Student: The target is a bacterial Peptidase A2 domain-containing protein: MKIRIKNGLPYVSAMLVHHRQRVTLKNVLLDTGSAGTIFSMDKVAEIGLTYEPNDFVHRIRGVGGSEFVFTKRVEVLKVSKLKIEAFEIEIGAMNYGFDMDGIIGLDFLTQVGALIDLDRVELRSAS

The starting minibinder is: GIRYSVRREESEDGQMLNIFIDITDEDGERALVIGTFLKEGGEWVLDDVQILADPKMRKKLIKILKRIKKKVNELEAQTLAEAIKQLENQ

The predicted pose of the binder on its target:
């Protein structure tokens, strides 16, 4: 998959499946500095990924500050040919003042054996 | 009707308090309002408010928060007042 560089930052498309419904998000930041994979609540609500009182809620911290998120287990997360099933994601408001649908973090990248090629500007499988 | 519950979680060192207000409307739409307080001079001072709300609920959330604010304790009321202000300011 080609990585799109926008304002100096790398973006990919991601597809989520939950309750046999799917959504594709185009502006997902590729971030090896994030431990978790996070999606915008507004962008995933249409496939039923909404807050429930029994959801695990916790604070995440990044370079830009902290926020509370809730955790969901999705049926599929797919980025190009890289796919994982029954994967735990975080969902938050993500009000960062720019157009971003989510963040692909190290949890996904390490589990799928991802290779980030900055010379060719692409994301692929290591094997 | 509208249902809500309140829980408080204090940090181990006693210097931070998080107040969680879970809300469910008549249609089953959900919102979570979180107030973060820091201890200053022996008193809790509101530091930040975050709102996690279903998109459909946002359109009616100000009315709902105003109703709940009349029924809760002071720190919860401060949390809801700031949440209302944020929603009104977009």
């Amino acid at each position: 998959m080609k990585i799109r560089i926008k304002n100096g930052l790398p973006y990919v498309s991601a597809m989520l499946v939950h309750h046999r419904q799917r959504v594709t998000l185009k502006n997902v930041l590729l971030d090896t500095g994030s431990a978790g994979t996070i999606f915008s609540m507004d962008k995933v609500a249409e496939i039923g990924l909404t807050y429930e009182p029994n959801d695990f809620v916790h604070r995440i911290r990044g370079v830009g500050g902290s926020e509370f998120v809730f955790t969901k287990r999705v049926e599929v997360l797919k980025v190009s040919k890289l796919k994982i099933e029954a994967f735990e994601i975080e969902i938050g408001a993500m009000n960062y003042g720019f157009d971003m649908d989510g963040i692909i973090g190290l949890d996904f990248l390490t589990q799928v054996g991802a290779l980030i090629d900055l010379d060719r500007v692409e994301l692929r499988s290591a094997s | 009707g509208i249902r809500y519950s309140v829980r408080r979680e204090e940090s181990e060192d006693g210097q931070m308090l998080n107040i969680f207000i879970d809300i469910t409307d008549e249609d089953g739409e959900r919102a979570l309002v979180i107030g973060t307080f820091l201890k200053e001079g022996g008193e809790w001072v509101l530091d930040d408010v975050q709102i996690l709300a279903d998109p459909k609920m946002r359109k009616k959330l100000i009315k709902i928060l105003k109703r709940i604010k009349k029924k809760v304790n002071e720190l919860e009321a401060q949390t809801l007042a700031e949440a209302i202000k944020q929603l009104e300011n977009q």

Every structure and every effect on binding here is computed rather than measured.

Consider A53Y in the binder. Does it raise, lower, or preserve binding to the target?

Tutor: It is predicted to preserve it. In this binder loop, alanine only grazes the target's M41, while tyrosine rests against it. Elsewhere, binder R30 and R58 lose their salt bridges to target E52 and D42, which may offset the added packing. The starting design remains the parent sequence, the best so far and the one on which each variant is built.

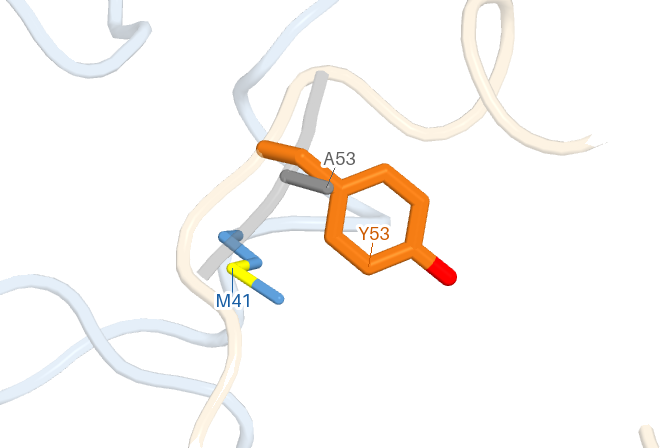
A53Y beside target M41, with the old side chain in gray, the new one in orange and target residues in blue. Dashes in these pictures mark polar contacts in a single prediction; some don't hold up in repeat predictions, and the text doesn't count them.

Student: Is the Q50V/L52Y variant a stronger binder?

Tutor: No, it's predicted to be far weaker. On the parent's fourth strand, Q50 hydrogen-bonds to the backbone of target F68, and L52 lies against target M41, G92 and A93. Valine's side chain cannot make that bond, and tyrosine may fit poorly. The variant cannot be placed reliably on the target, though, and neither mutation can be blamed alone.

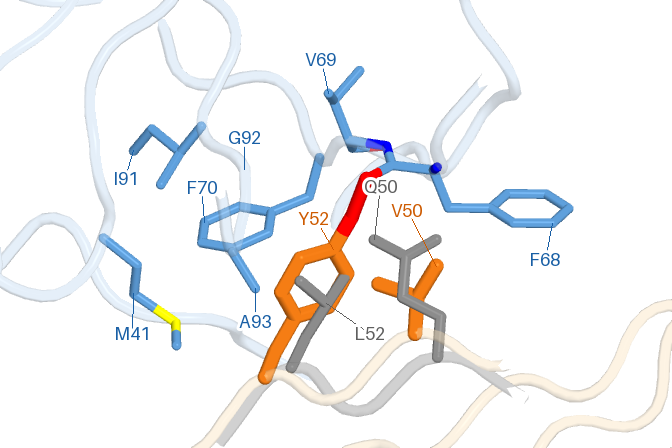
Q50V/L52Y with target residues including M41, F68, G92 and A93.

Student: Does F20L hurt binding?

Tutor: Yes, it hurts predicted binding. F20, on the binder's second strand, packs against target F68, whereas leucine touches target V57 instead. Both side chains are hydrophobic, so the loss suggests that the contact between aromatic rings matters here.

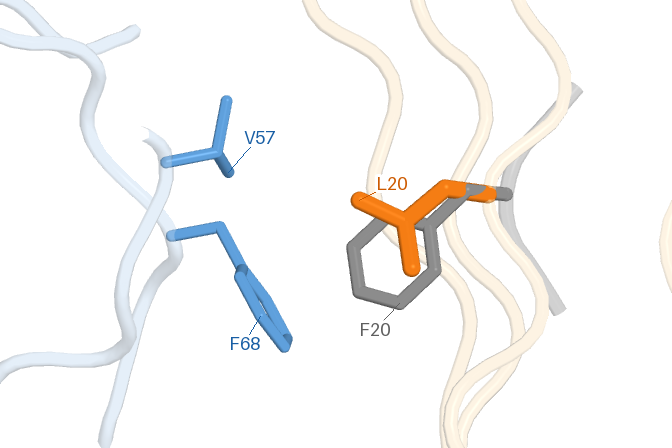
F20L with target V57 and F68.

Student: Does D54Y improve binding to the target?

Tutor: No, it's computed to be roughly neutral. The binder's loop aspartate touches target T50. Tyrosine keeps that contact, reaches target M41 and A45, and hydrogen-bonds to the backbone of target Y51. The contacts don't explain why this brings no clear gain, and the parent sequence stays.

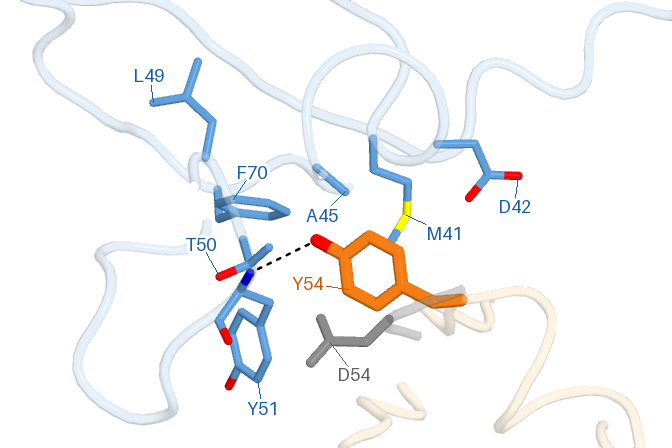
D54Y with target residues including M41, A45, T50 and Y51.

Student: Weaker or stronger: the binder with N18D?

Tutor: Stronger, by prediction. On the binder's second strand, asparagine hydrogen-bonds to target R59 and leans on target F68. Aspartate has nearly the same shape and keeps that packing, while its negative charge makes a salt bridge with R59. Adding a complementary charge without adding bulk probably explains the gain. N18D joins the parent sequence.

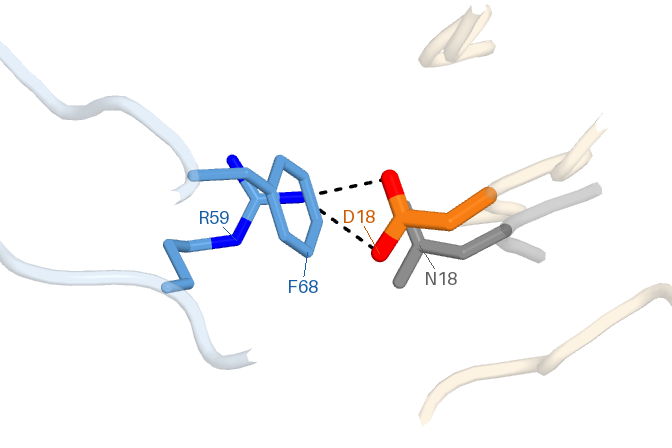
N18D with target R59 and F68.

Student: Consider L32Y. Does it raise, lower, or preserve binding?

Tutor: It lowers predicted binding sharply. L32, on the binder's third strand, sits against target Y51 and V57, and so does tyrosine. However, binder R30 loses its salt bridge to target E52, and binder P55 comes away from target A45. The larger, more polar ring may not fit the leucine's space without disturbing the surrounding interface.

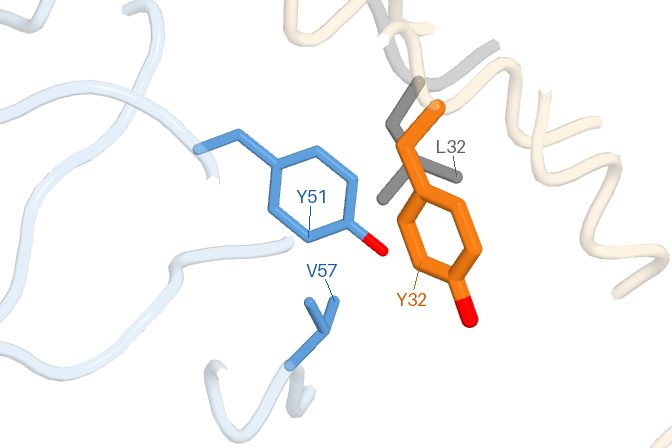
L32Y with target Y51 and V57.

Student: Is the L52K variant a stronger binder?

Tutor: No, it's modelled as weaker. Lysine keeps the leucine's contact with target M41 and gives up target G92 and A93. It makes a salt bridge with target E67 and both touches target F68 and bonds to its backbone, while binder Q50 stops packing on F68. The new polar bonds may not repay the cost of bringing a charge into a largely hydrophobic patch.

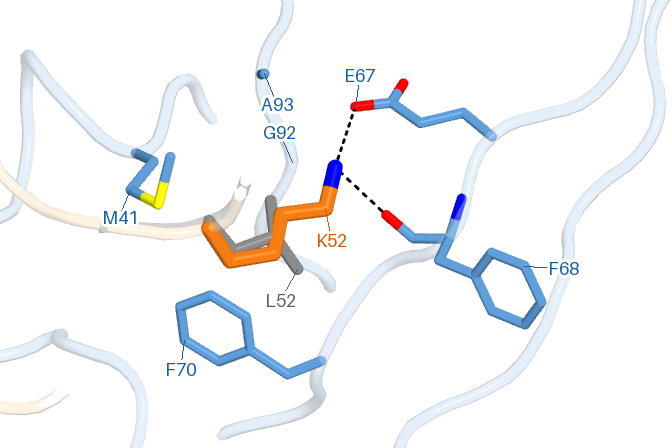
L52K with target residues including M41, E67 and F68.

Student: Does F20Y/A31E hurt binding?

Tutor: Yes, the predicted loss is large. Binder Y20 still meets target F68, and position 31, on the binder's third strand, only brushes target Y51 as either alanine or glutamate. Binder L52 loses touch with target G92. These small shifts don't account for such a drop, and the added hydroxyl, the added charge or both could be responsible.

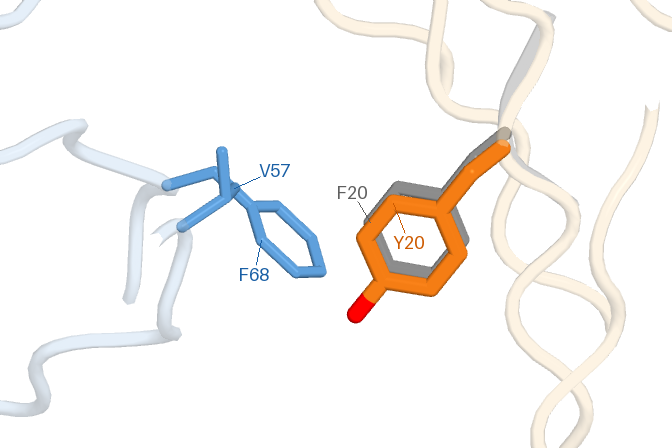
The F20Y mutation with target V57 and F68.

Student: Does A31W improve binding to the target?

Tutor: No, it makes predicted binding worse. Despite its size, tryptophan has as little contact with target Y51 as alanine does. Farther off, binder L52, P55 and R58 lose their respective contacts with target G92, A45 and D42. The bulk may act indirectly, by altering the binder's shape or seating.

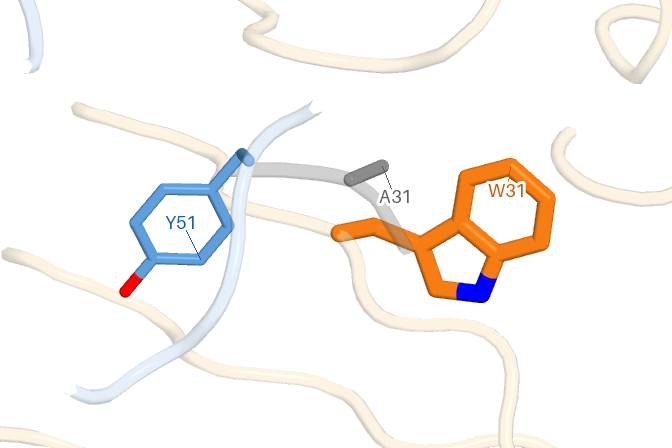
A31W with target Y51.

Student: Weaker or stronger: the binder with Q50N?

Tutor: Stronger, the prediction says. Asparagine keeps the glutamine's packing on target F68 and its hydrogen bond to that residue's backbone, but no longer touches target E67. No new contact explains the gain, although a shorter, less flexible amide may hold the same bond at a lower cost. The parent sequence now carries N18D/Q50N.

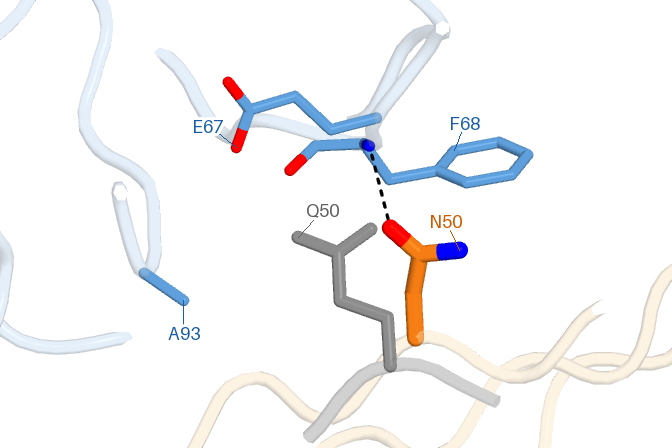
Q50N with target E67, F68 and A93.

Student: Consider A31F. Does it raise, lower, or preserve binding?

Tutor: It lowers computed binding. Phenylalanine, like alanine, hardly reaches target Y51. Binder L52 picks up target F70, but binder R58 loses its salt bridge to target D42, as it does with A31W. A large ring at 31 seems to unsettle other parts of the interface while adding little of its own.

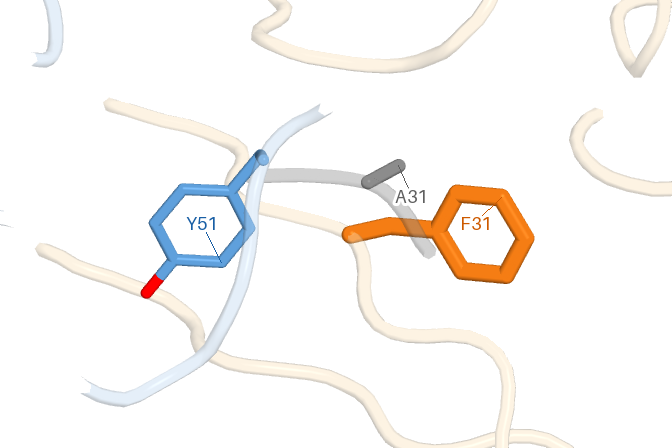
A31F with target Y51.

Student: Is the T36E variant a stronger binder?

Tutor: No, it's expected to be weaker. In the parent sequence, T36 on the third strand only skims target R59 and F68. Glutamate forms a salt bridge with the first and packs against the second, so the contacts alone would suggest a gain. Binder D18 already pairs with R59, however, and another acid nearby may bring more repulsion than benefit.

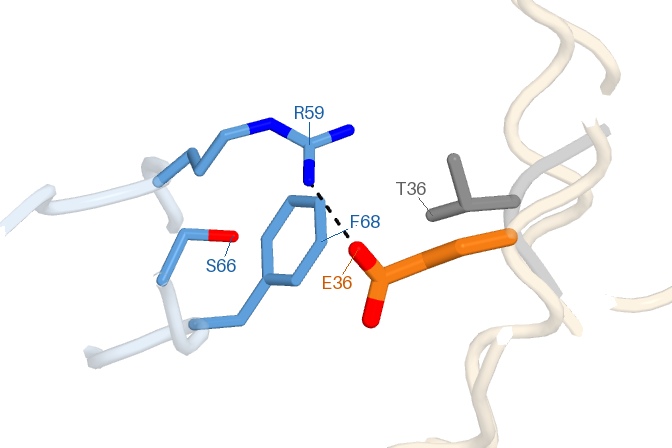
T36E with target R59, S66 and F68.

Student: Does D54H hurt binding?

Tutor: No, predicted binding is essentially unchanged. Histidine retains the aspartate's contact with target T50 and adds target A45. Together with D54Y, this suggests that the loop position tolerates different side chains but gains little from wider contact. The parent sequence keeps D54.

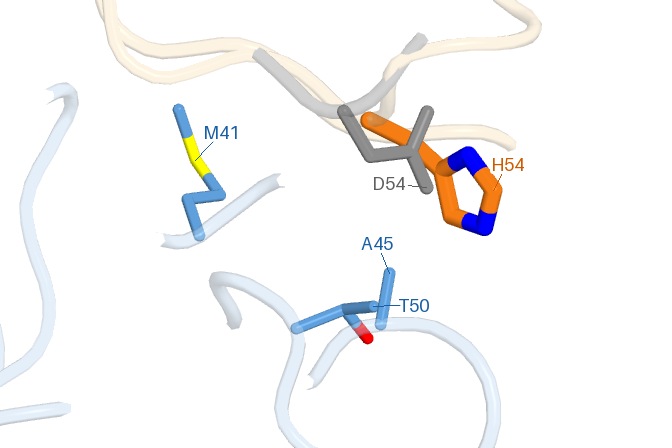
D54H with target M41, A45 and T50.

Student: Does I34V improve binding to the target?

Tutor: No, modelled binding gets worse. I34, on the binder's third strand, presses against target F68. Valine still reaches that ring but is smaller by a methyl group, so it probably fills the space less snugly. A contact can survive a conservative mutation and still become poorer.

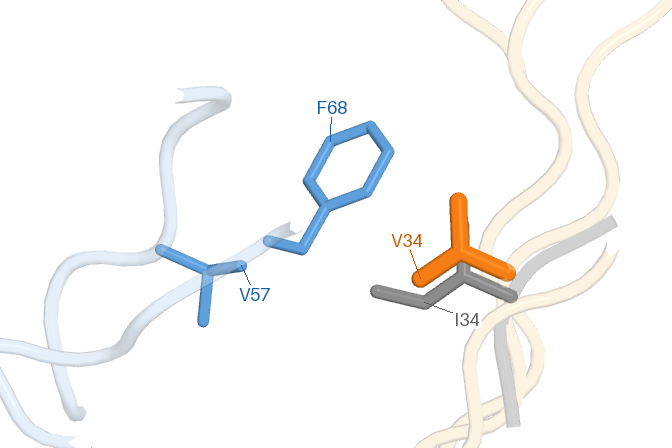
I34V with target V57 and F68.

Student: Weaker or stronger: the binder with R30D/A53Y?

Tutor: Stronger, as predicted from the pair together. On the binder's third strand, D30 still lies against target Y51 and P53, without the arginine's salt bridge to target E52. Binder Y53 packs on target M41, which alanine scarcely touches. Binder L52 gains target Y51 and F70, and binder P55 regains target A45, though binder R58 loses its bridge to target D42.

Better packing may outweigh the lost salt bridges. A53Y alone is neutral in the starting design and R30D has no variant of its own, so neither gets sole credit. Both enter the parent sequence.

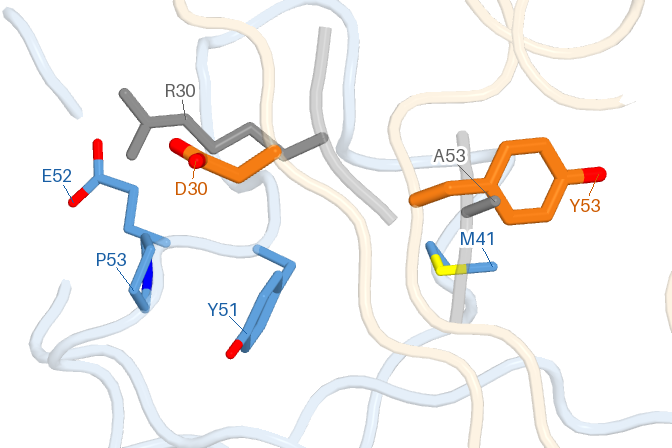
R30D/A53Y with target M41, Y51, E52 and P53.

Student: Consider L52F. Does it raise, lower, or preserve binding?

Tutor: It preserves predicted binding. The binder's leucine now contacts target M41, Y51 and F70, and phenylalanine extends that to target V57, F68 and V69. This patch apparently has room for a nonpolar ring, but leucine may already supply most of the useful packing. L52 stays.

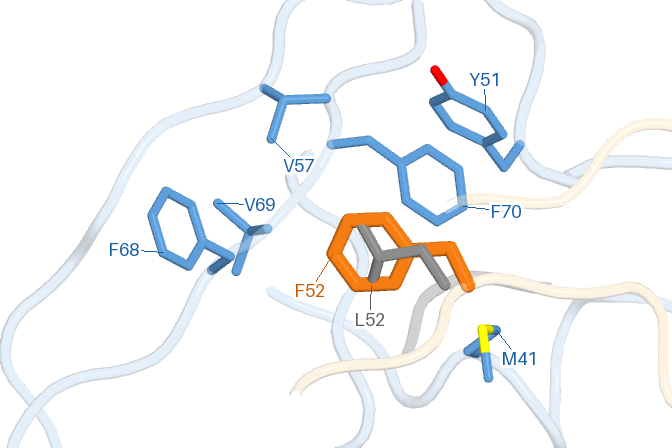
L52F with target M41, Y51, V57, F68, V69 and F70.

Student: Is the P55D variant a stronger binder?

Tutor: No, it's computed to be weaker. P55, in the binder's first helix, rests on target D42 and A45, whereas aspartate makes no consistent contact with the target. Losing the compact proline ring probably costs packing, and the new negative charge may be repelled by D42.

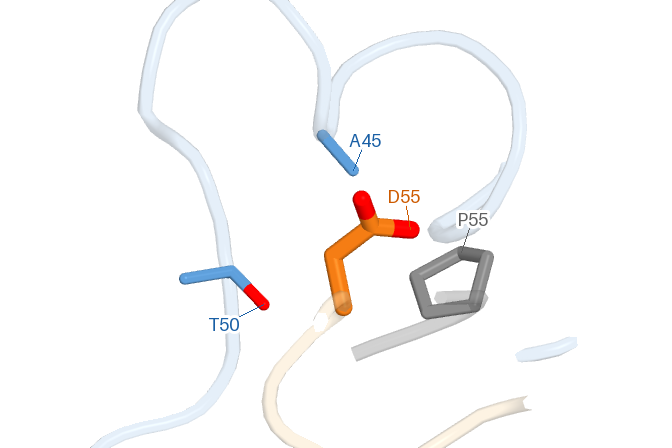
P55D with target A45 and T50, the old binder laid onto the new pose.

Student: Does N50W hurt binding?

Tutor: Yes, it's predicted to hurt. Tryptophan lies against target E67 and F68 but lacks the asparagine's hydrogen bond to the F68 backbone. A new bond from binder T36 to target R59 does not make up the difference. The backbone bond seems to be worth more here than a broad ring, so N50 stays.

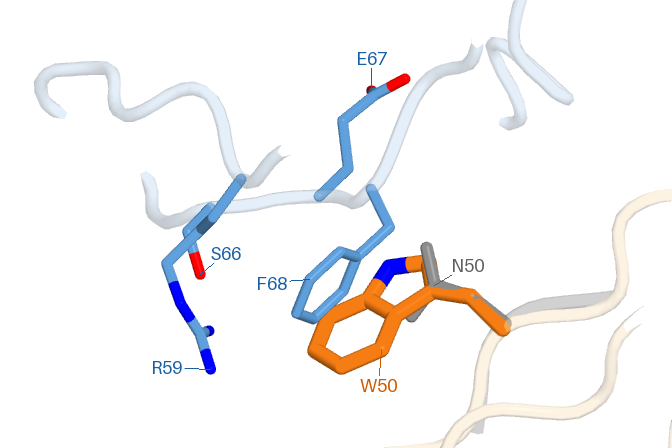
N50W with target R59, S66, E67 and F68.

Student: Which design comes out best overall?

Tutor: The one carrying N18D/R30D/Q50N/A53Y, which is predicted to bind far better than the start and has a confidently modelled interface. Its sequence is: GIRYSVRREESEDGQMLDIFIDITDEDGEDALVIGTFLKEGGEWVLDDVNILYDPKMRKKLIKILKRIKKKVNELEAQTLAEAIKQLENQ

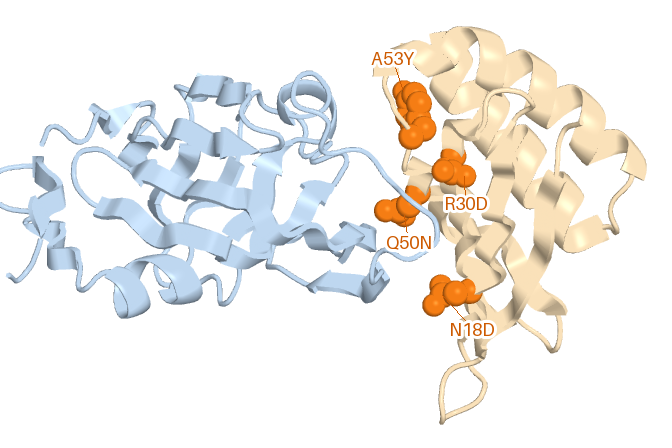
The whole final complex, with the target in pale blue, the binder in pale orange and the side chains that differ from the start as orange spheres.

Student: What does this target want from a binder?

Tutor: The predictions favor a sheet that fits closely around target F68, with an aromatic F20, a full-sized I34 and a short amide, N50, bonding to the target's backbone. Alongside, they favor a small acid, binder D18, paired with target R59.

For the surface formed by target M41, Y51, V57 and F70, they favor leucine at binder 32 and leucine or phenylalanine at binder 52, with D30 and Y53 added to the binder as a pair. Binder P55 is worth keeping against target D42 and A45, while binder 54 accepts aspartate, histidine or tyrosine.

On the binder, the predictions argue against large rings at 31, tyrosine at 32, tryptophan at 50, smaller side chains at 20 or 34, lysine at 52, glutamate at 36 and aspartate at 55. Overall, they favor side chains matched in size and polarity to their site, and an extra contact or salt bridge is no guarantee of better predicted binding.